Fitting a nanobody to a cupin surface

The site on this cupin posed a problem of mixed chemistry. Aromatic and aliphatic side chains lay among arginines, acidic residues and exposed backbone, spread over strands and loops. A binder had to cover the greasy parts while leaving the charged groups either a partner or access to water.

Target sequence: MSERCLFRFGFIWIRQMSLLPGEATPWHYDLCHRITVVLQGHTLAIEYDDRMPTKNVTYKPVQIDWDKPSAHLHRAVNSSSEFYEELTIFFLDRPGLNPQPR

Starting nanobody (VHH) sequence: QVQLVESGGGLVQAGGSLRLSCTASGYSLSFNIMAWYRQAPGKERELVAAISIDGITRYADSVKGRFTISRDNTKNTVSLQMDSLKPEDTAVYYCNAINLQPSLSGDNDFWGQGTQVTVSS

Folding the sequences together gives this model.
Amino acid sequence: MSERCLFRFGFIWIRQMSLLPGEATPWHYDLCHRITVVLQGHTLAIEYDDRMPTKNVTYKPVQIDWDKPSAHLHRAVNSSSEFYEELTIFFLDRPGLNPQPR
Amino acid sequence: QVQLVESGGGLVQAGGSLRLSCTASGYSLSFNIMAWYRQAPGKERELVAAISIDGITRYADSVKGRFTISRDNTKNTVSLQMDSLKPEDTAVYYCNAINLQPSLSGDNDFWGQGTQVTVSS
């Protein structure tokens, strides 16, 4: 996984993230609401550590998603043969959110 | 393990004031988003106030004008000054720190044990 900070001020953090074929994010929780902008790639496999089924997600070009904080420890795997790239805009004040249990 | 320690809670009469403090030993808070949350019995935990690493503040509507969050990086502390307290402010107050390091995985979210604030009418 490659990761770069593009912008950070106040409660806004903008991150670029990419996955080569077969790469995965670390196991993590998403703590904040965020906007995800898919720049390249079509498919991620979302894996969970708690025996939940793997969720396969397919993206349209330049797909924009609003994502809530996650309830479960997970990772994203680039299960495709293509490069995957996204921007993520994090809202670090977590508006309207009850923090998730760990 | 990072441990956040809250202090300054207690019993106070309506209209009174309290000052909460939060610190950590062996861990610098200066590169963290810091926040205070509260939880009343039978309710969900809610954001009260937050402060960014560059000092930008945000407040819940219910506390604006009455509460002030501040940080002092030289003392490794974050504080919540609570004025004009109301019985509705009665809750356990939790200090929260979010580490903004871009490559971190796992636990970037640190919590204190909480401090009780009780406002009597």

The structures and binding effects described here, however reasonable they look, were computed and never measured. Residues are numbered sequentially along each chain, without an antibody numbering scheme.

In the starting model, binder I33 in CDR1 and A50, S52, I56 and R58 in CDR2 surrounded target F11. Binder D54 hydrogen bonded to the backbone of target G10, and binder R58 formed a salt bridge with target D93. From CDR3, L100 met target R8 and L92, S105 met target P26, and D109 met target L31. The framework residues Y37, R45 and W111 gathered around target P99. This design was the first lead.

1. The variant N32P with D107N was expected to help, and it became the current lead. In CDR1, N32 had made no lasting contact, whereas proline grazed target R8 and L92. Position 107 in CDR3 only brushed target R102, before and after. Binder L100 gained contact with target W13 but lost its backbone hydrogen bond to target R8. Proline may have steadied CDR1 by restricting its backbone, but these light contacts did not explain the gain, and neither change was tried alone.

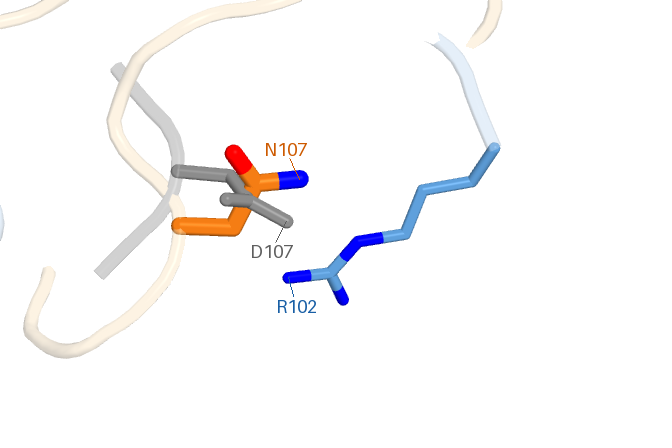
D107N is shown beside target R102, with the old side chain gray, the new one orange and the target in blue. Throughout, dashed lines are the polar contacts of just the one model drawn; the text goes by what most predictions agree on, which may be fewer bonds.

2. I33T with S52F was expected to hurt badly, and the lead was kept. Binder I33 had rested against target F11 and L92, and binder S52 against target G10. The variant could not be placed on the target with confidence, so its contacts were unknown. Threonine probably offered too little nonpolar surface, or phenylalanine was too large for a spot so close to the target backbone, or both.

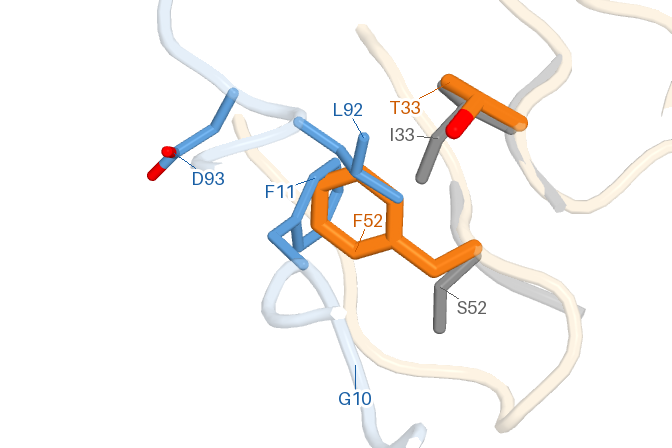
I33T and S52F are shown near target G10, F11, L92 and D93, with the variant laid onto the earlier design's pose.

3. Together, I33E and P102I were expected to hurt severely and were dropped. No reliable binding arrangement emerged. P102 in CDR3 had only skimmed target E3 and P26, so suspicion fell more on binder position 33, where a carboxylate would be costly to bury against target F11 and L92. Removing a proline could also have altered CDR3, however.

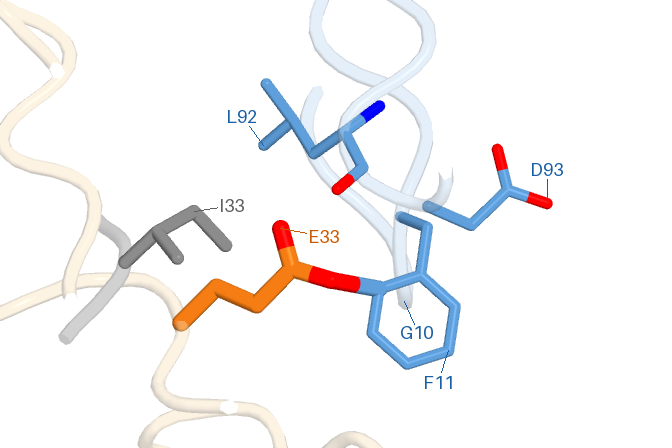
I33E is shown with target G10, F11, L92 and D93.

4. The pair I33G and A50G was expected to hurt, so the lead stood. Both original side chains had touched target F11, and the variant's placement was uncertain. Glycine has no side chain and loosens the backbone, so the two changes plausibly removed support from around the aromatic ring.

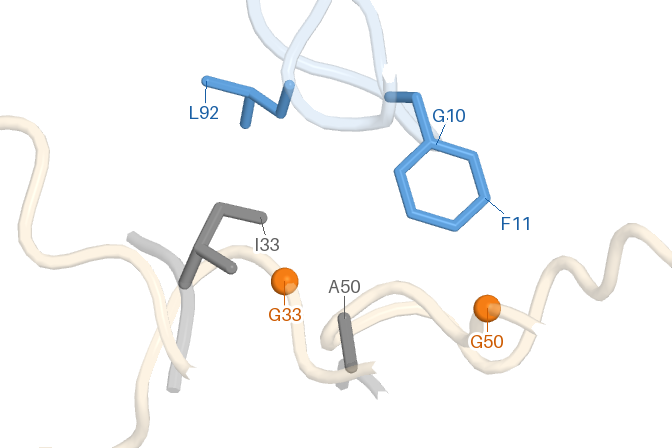
I33G and A50G are shown with target G10, F11 and L92.

5. S52I combined with D109E was expected to hurt greatly and was not kept. In the lead, binder S52 lay against target G10 and binder D109 against target L31, but the variant gave no trustworthy complex. A branched isoleucine may have crowded the close approach to the glycine. The longer acid at position 109 could not be cleared of blame.

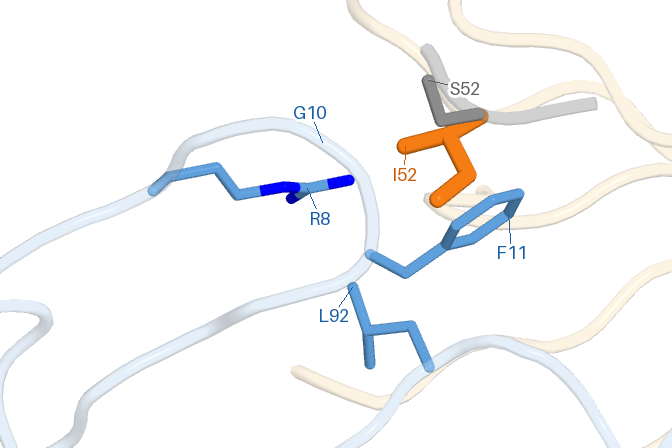
S52I is shown among target R8, G10, F11 and L92.

6. Two CDR3 changes, P102H and N108Q, were expected to make little difference, and the lead stayed. Histidine kept a faint contact with target E3 and lost the one with target P26. Glutamine, like asparagine, just reached target L31. Binder L104 gained contact with target R15, with no evident benefit. Both changed positions seemed peripheral enough to accept these polar side chains.

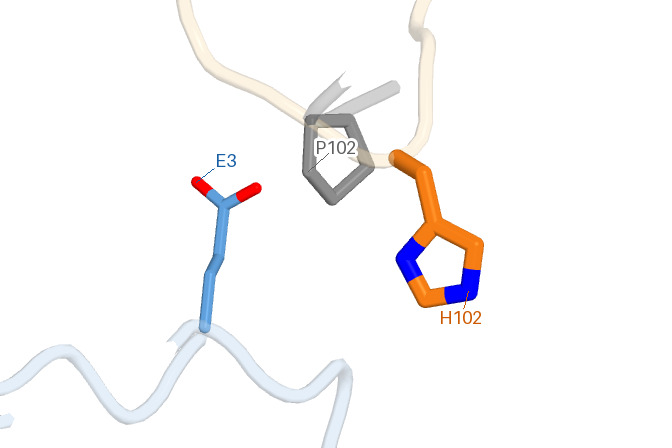
P102H is shown beside target E3.

7. I56L, in CDR2, was expected neither to help nor to hurt and was not adopted. Isoleucine had covered target F9, G10 and F11, while leucine reached only F9 and G10. Elsewhere, the backbone of binder L104 gained a hydrogen bond to target E3, and binder R58 came near the like charge of target R94. Small gains and losses may have cancelled.

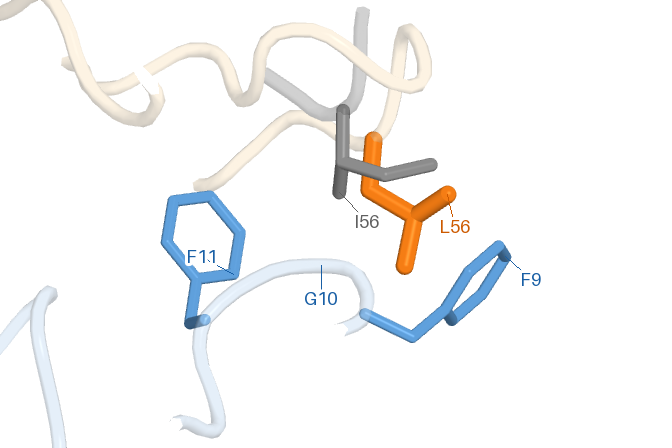
I56L is shown against target F9, G10 and F11.

8. With I33L and I51L, binding was expected to stay about the same, and the lead was retained. Leucine at binder position 33 preserved the contacts with target F11 and L92, while position 51 in CDR2 remained at the fringe of F11. Set beside the threonine, glutamate and glycine variants, this suggested that position 33 needed a sizeable aliphatic side chain, with its exact branching less important.

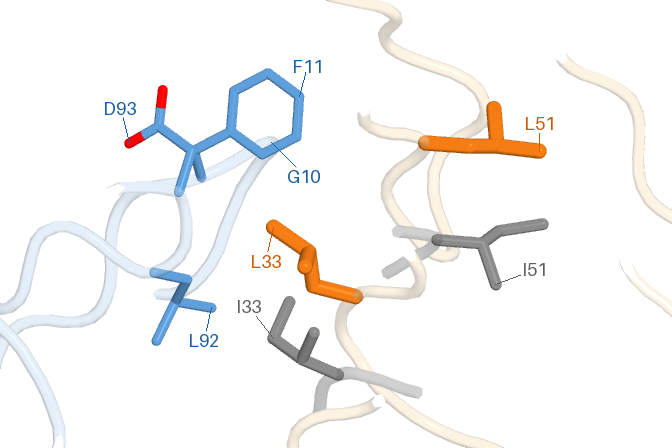
I33L and I51L are shown with target G10, F11, L92 and D93.

9. The CDR2 changes S52L and D54T were expected to hurt sharply and were discarded. Binder D54 had touched target F9 and hydrogen bonded to the backbone of target G10, which binder S52 also contacted. The variant had no dependable pose. Phenylalanine, isoleucine and leucine at position 52 had now all accompanied large losses, pointing to a lack of room, although losing the acid at 54 could also have mattered here.

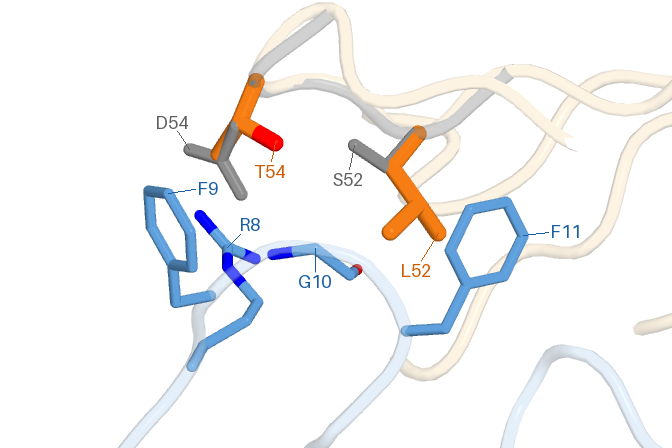
S52L and D54T are shown near target R8, F9, G10 and F11, with the variant laid onto the earlier design's pose.

10. D54E with L104W was expected to help, and this variant became the current lead. Glutamate kept the contacts with target F9 and the G10 backbone and added a salt bridge to target R8. In CDR3, L104 had lacked a steady partner, whereas tryptophan spread across target M1, E3, R15, T25, P26 and H28. Its broad ring probably suited this mixed patch, since an indole can lie against proline and along the stems of charged side chains. The pose shifted, and binder P32 and L100 settled against target R8. This variant alone could not divide the credit.

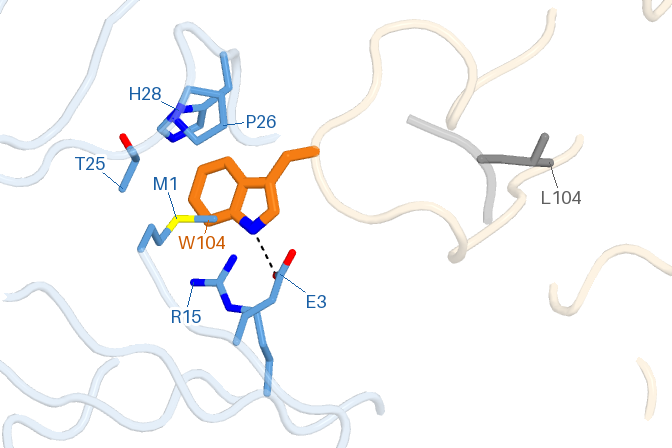
L104W is shown with target M1, E3, R15, T25, P26 and H28, with the old binder laid onto the new pose.

11. L100W and G106H, both in CDR3, were expected to have little net effect and were not carried forward. Leucine had touched target R8, W13 and L92, but tryptophan retained only W13. Histidine reached target Y29 and L73, where glycine had made no stable contact, and the pose moved. Contact gained at one position may have offset contact lost at the other.

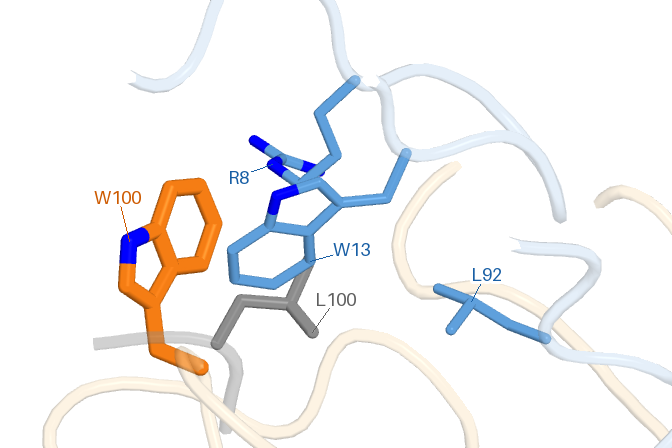
L100W is shown with target R8, W13 and L92.

12. The single change A50V was expected to help, and it joined the current lead. Valine kept alanine's contact with target F11 and also reached target D93. In the binder framework, E44, R45 and L47 gained contacts with target N98, P101 and P95, respectively, while binder I56 lost touch with target G10. The extra methyl groups probably filled spare room beside F11, and may have seated the framework better as well.

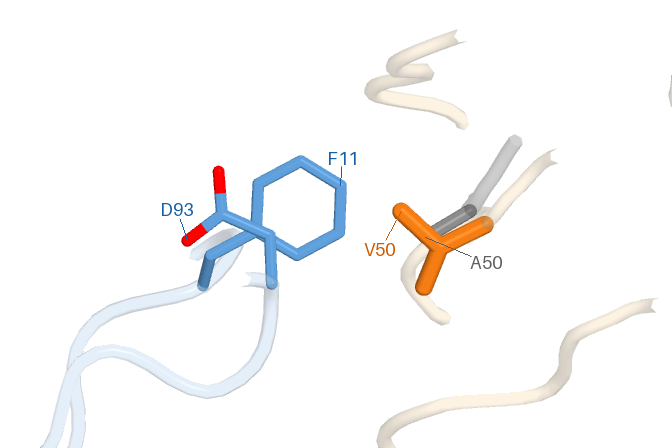
A50V is shown beside target F11 and D93.

13. In CDR3, L100N with S103E was expected to hurt, and the lead was unchanged. Asparagine held on to target W13 but gave up target R8 and L92. Serine had hydrogen bonded to target E3 and touched W13, and glutamate exchanged these for a salt bridge with target R15. Binder L47 also left target P95. The new ion pair apparently did not repay the lost packing and hydrogen bond, though either change could have been responsible.

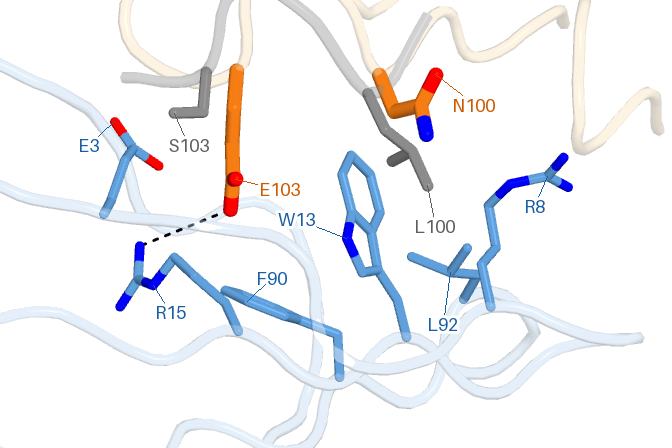
L100N and S103E are shown among target E3, R8, W13, R15, F90 and L92.

14. E54D, which restored the starting residue, was expected to hurt, so glutamate stayed. Aspartate made the same contacts with target R8, F9 and G10, including the salt bridge. The differences lay elsewhere: binder P32 lost target R8, binder Y37 and L47 lost target P95, and binder I56 regained target G10. Glutamate's extra methylene therefore mattered in this background, perhaps by letting the salt bridge form without pulling the rest of the binder out of place.

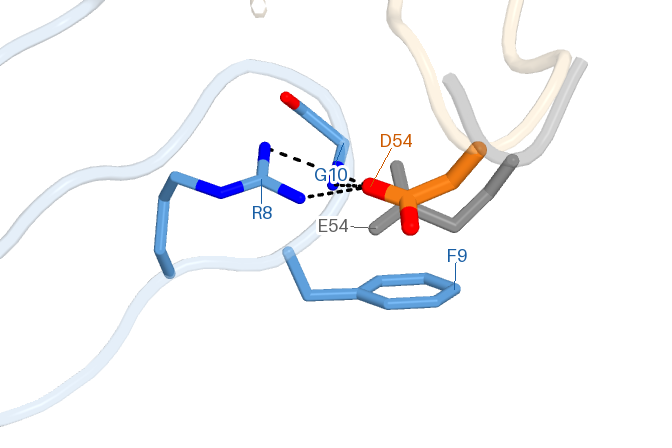
E54D is shown with target R8, F9 and G10.

15. I51K was expected to leave binding much as it was, and it did not replace the lead. Lysine, like isoleucine, scarcely reached target F11, which probably explained why a charge was tolerated. Binder I56 regained target G10, and target R94 gained a hydrogen bond from binder N96 and contact with binder I98. Against this, binder Y37 and L47 lost target P95.

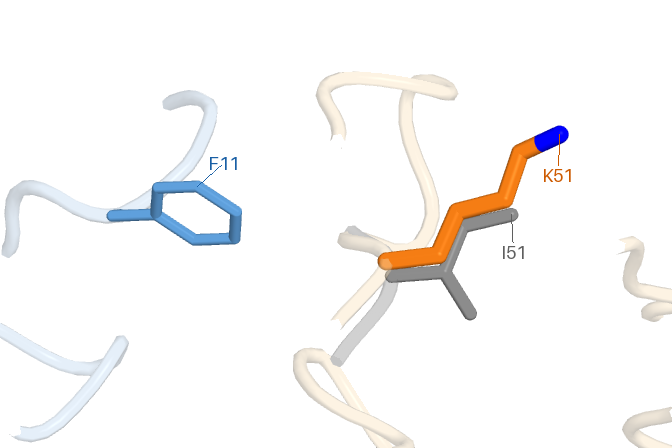
I51K is shown near target F11.

16. I51K together with D109V was expected to help, and the pair entered the current lead. Binder K51 remained at the edge of target F11. Valine in CDR3 kept the contact with target L31 and added target P95. Binder Y37 and W111 gained target L97 and binder I56 regained target G10, while binder Y37, E44 and R45 lost target P99, N98 and P101, respectively. Because I51K alone had been neutral, D109V was the likely source of the gain, though cooperation was possible. A nonpolar side chain presumably suited the leucine and proline better than an acid did.

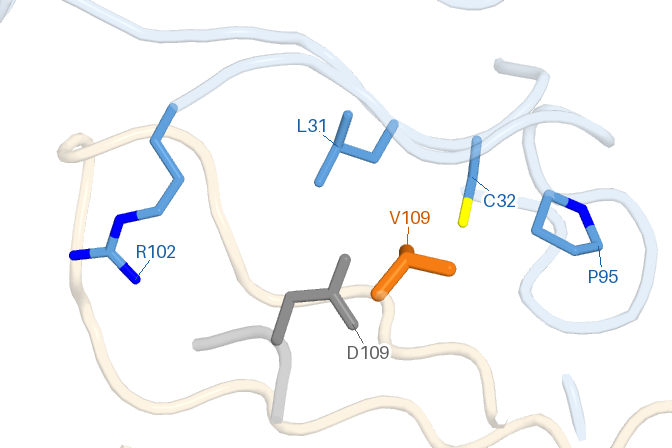
D109V is shown with target L31, C32, P95 and R102.

That variant was the best design overall, carrying N32P, A50V, I51K, D54E, L104W, D107N and D109V. It was predicted to bind far better than the starting nanobody, although its modelled interface was only moderately certain.

Final nanobody sequence: QVQLVESGGGLVQAGGSLRLSCTASGYSLSFPIMAWYRQAPGKERELVAVKSIEGITRYADSVKGRFTISRDNTKNTVSLQMDSLKPEDTAVYYCNAINLQPSWSGNNVFWGQGTQVTVSS

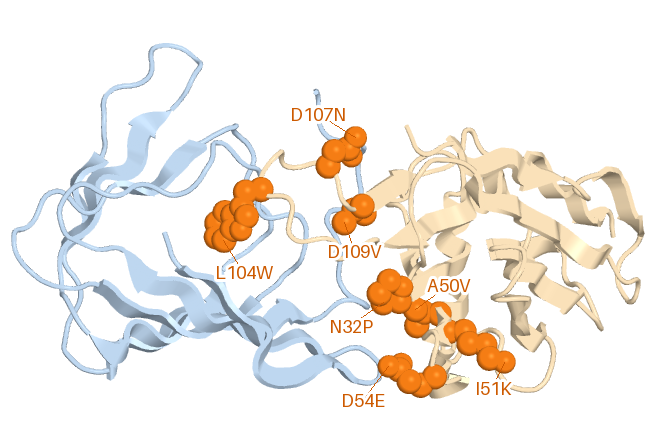
The whole final complex is shown with the target pale blue, the binder pale orange and the side chains that differ from the start as orange spheres.

The predictions favored a closely fitted nonpolar cradle for target F11, with isoleucine or leucine at binder positions 33 and 56 and valine at 50. Beside it they favored a small serine at binder position 52 and glutamate over aspartate at 54, facing target R8 and the G10 backbone. Binder R58 paired with target D93, and framework Y37 and W111 covered the target's P95 to P99 loop, but these positions were never varied. In CDR3, the favored design had leucine at 100 spanning target R8, W13 and L92, tryptophan at 104 over the patch around target R15 and P26, and valine at 109 against target L31 and P95.

The predictions argued against polar residues or glycine at binder position 33, bulk at 52, a shorter acid at 54, and trading the contacts at 100 and 103 for a salt bridge. The preferences for V50 and E54 rested on single changes and were the clearest, while most of the others were inferred from changes made in pairs.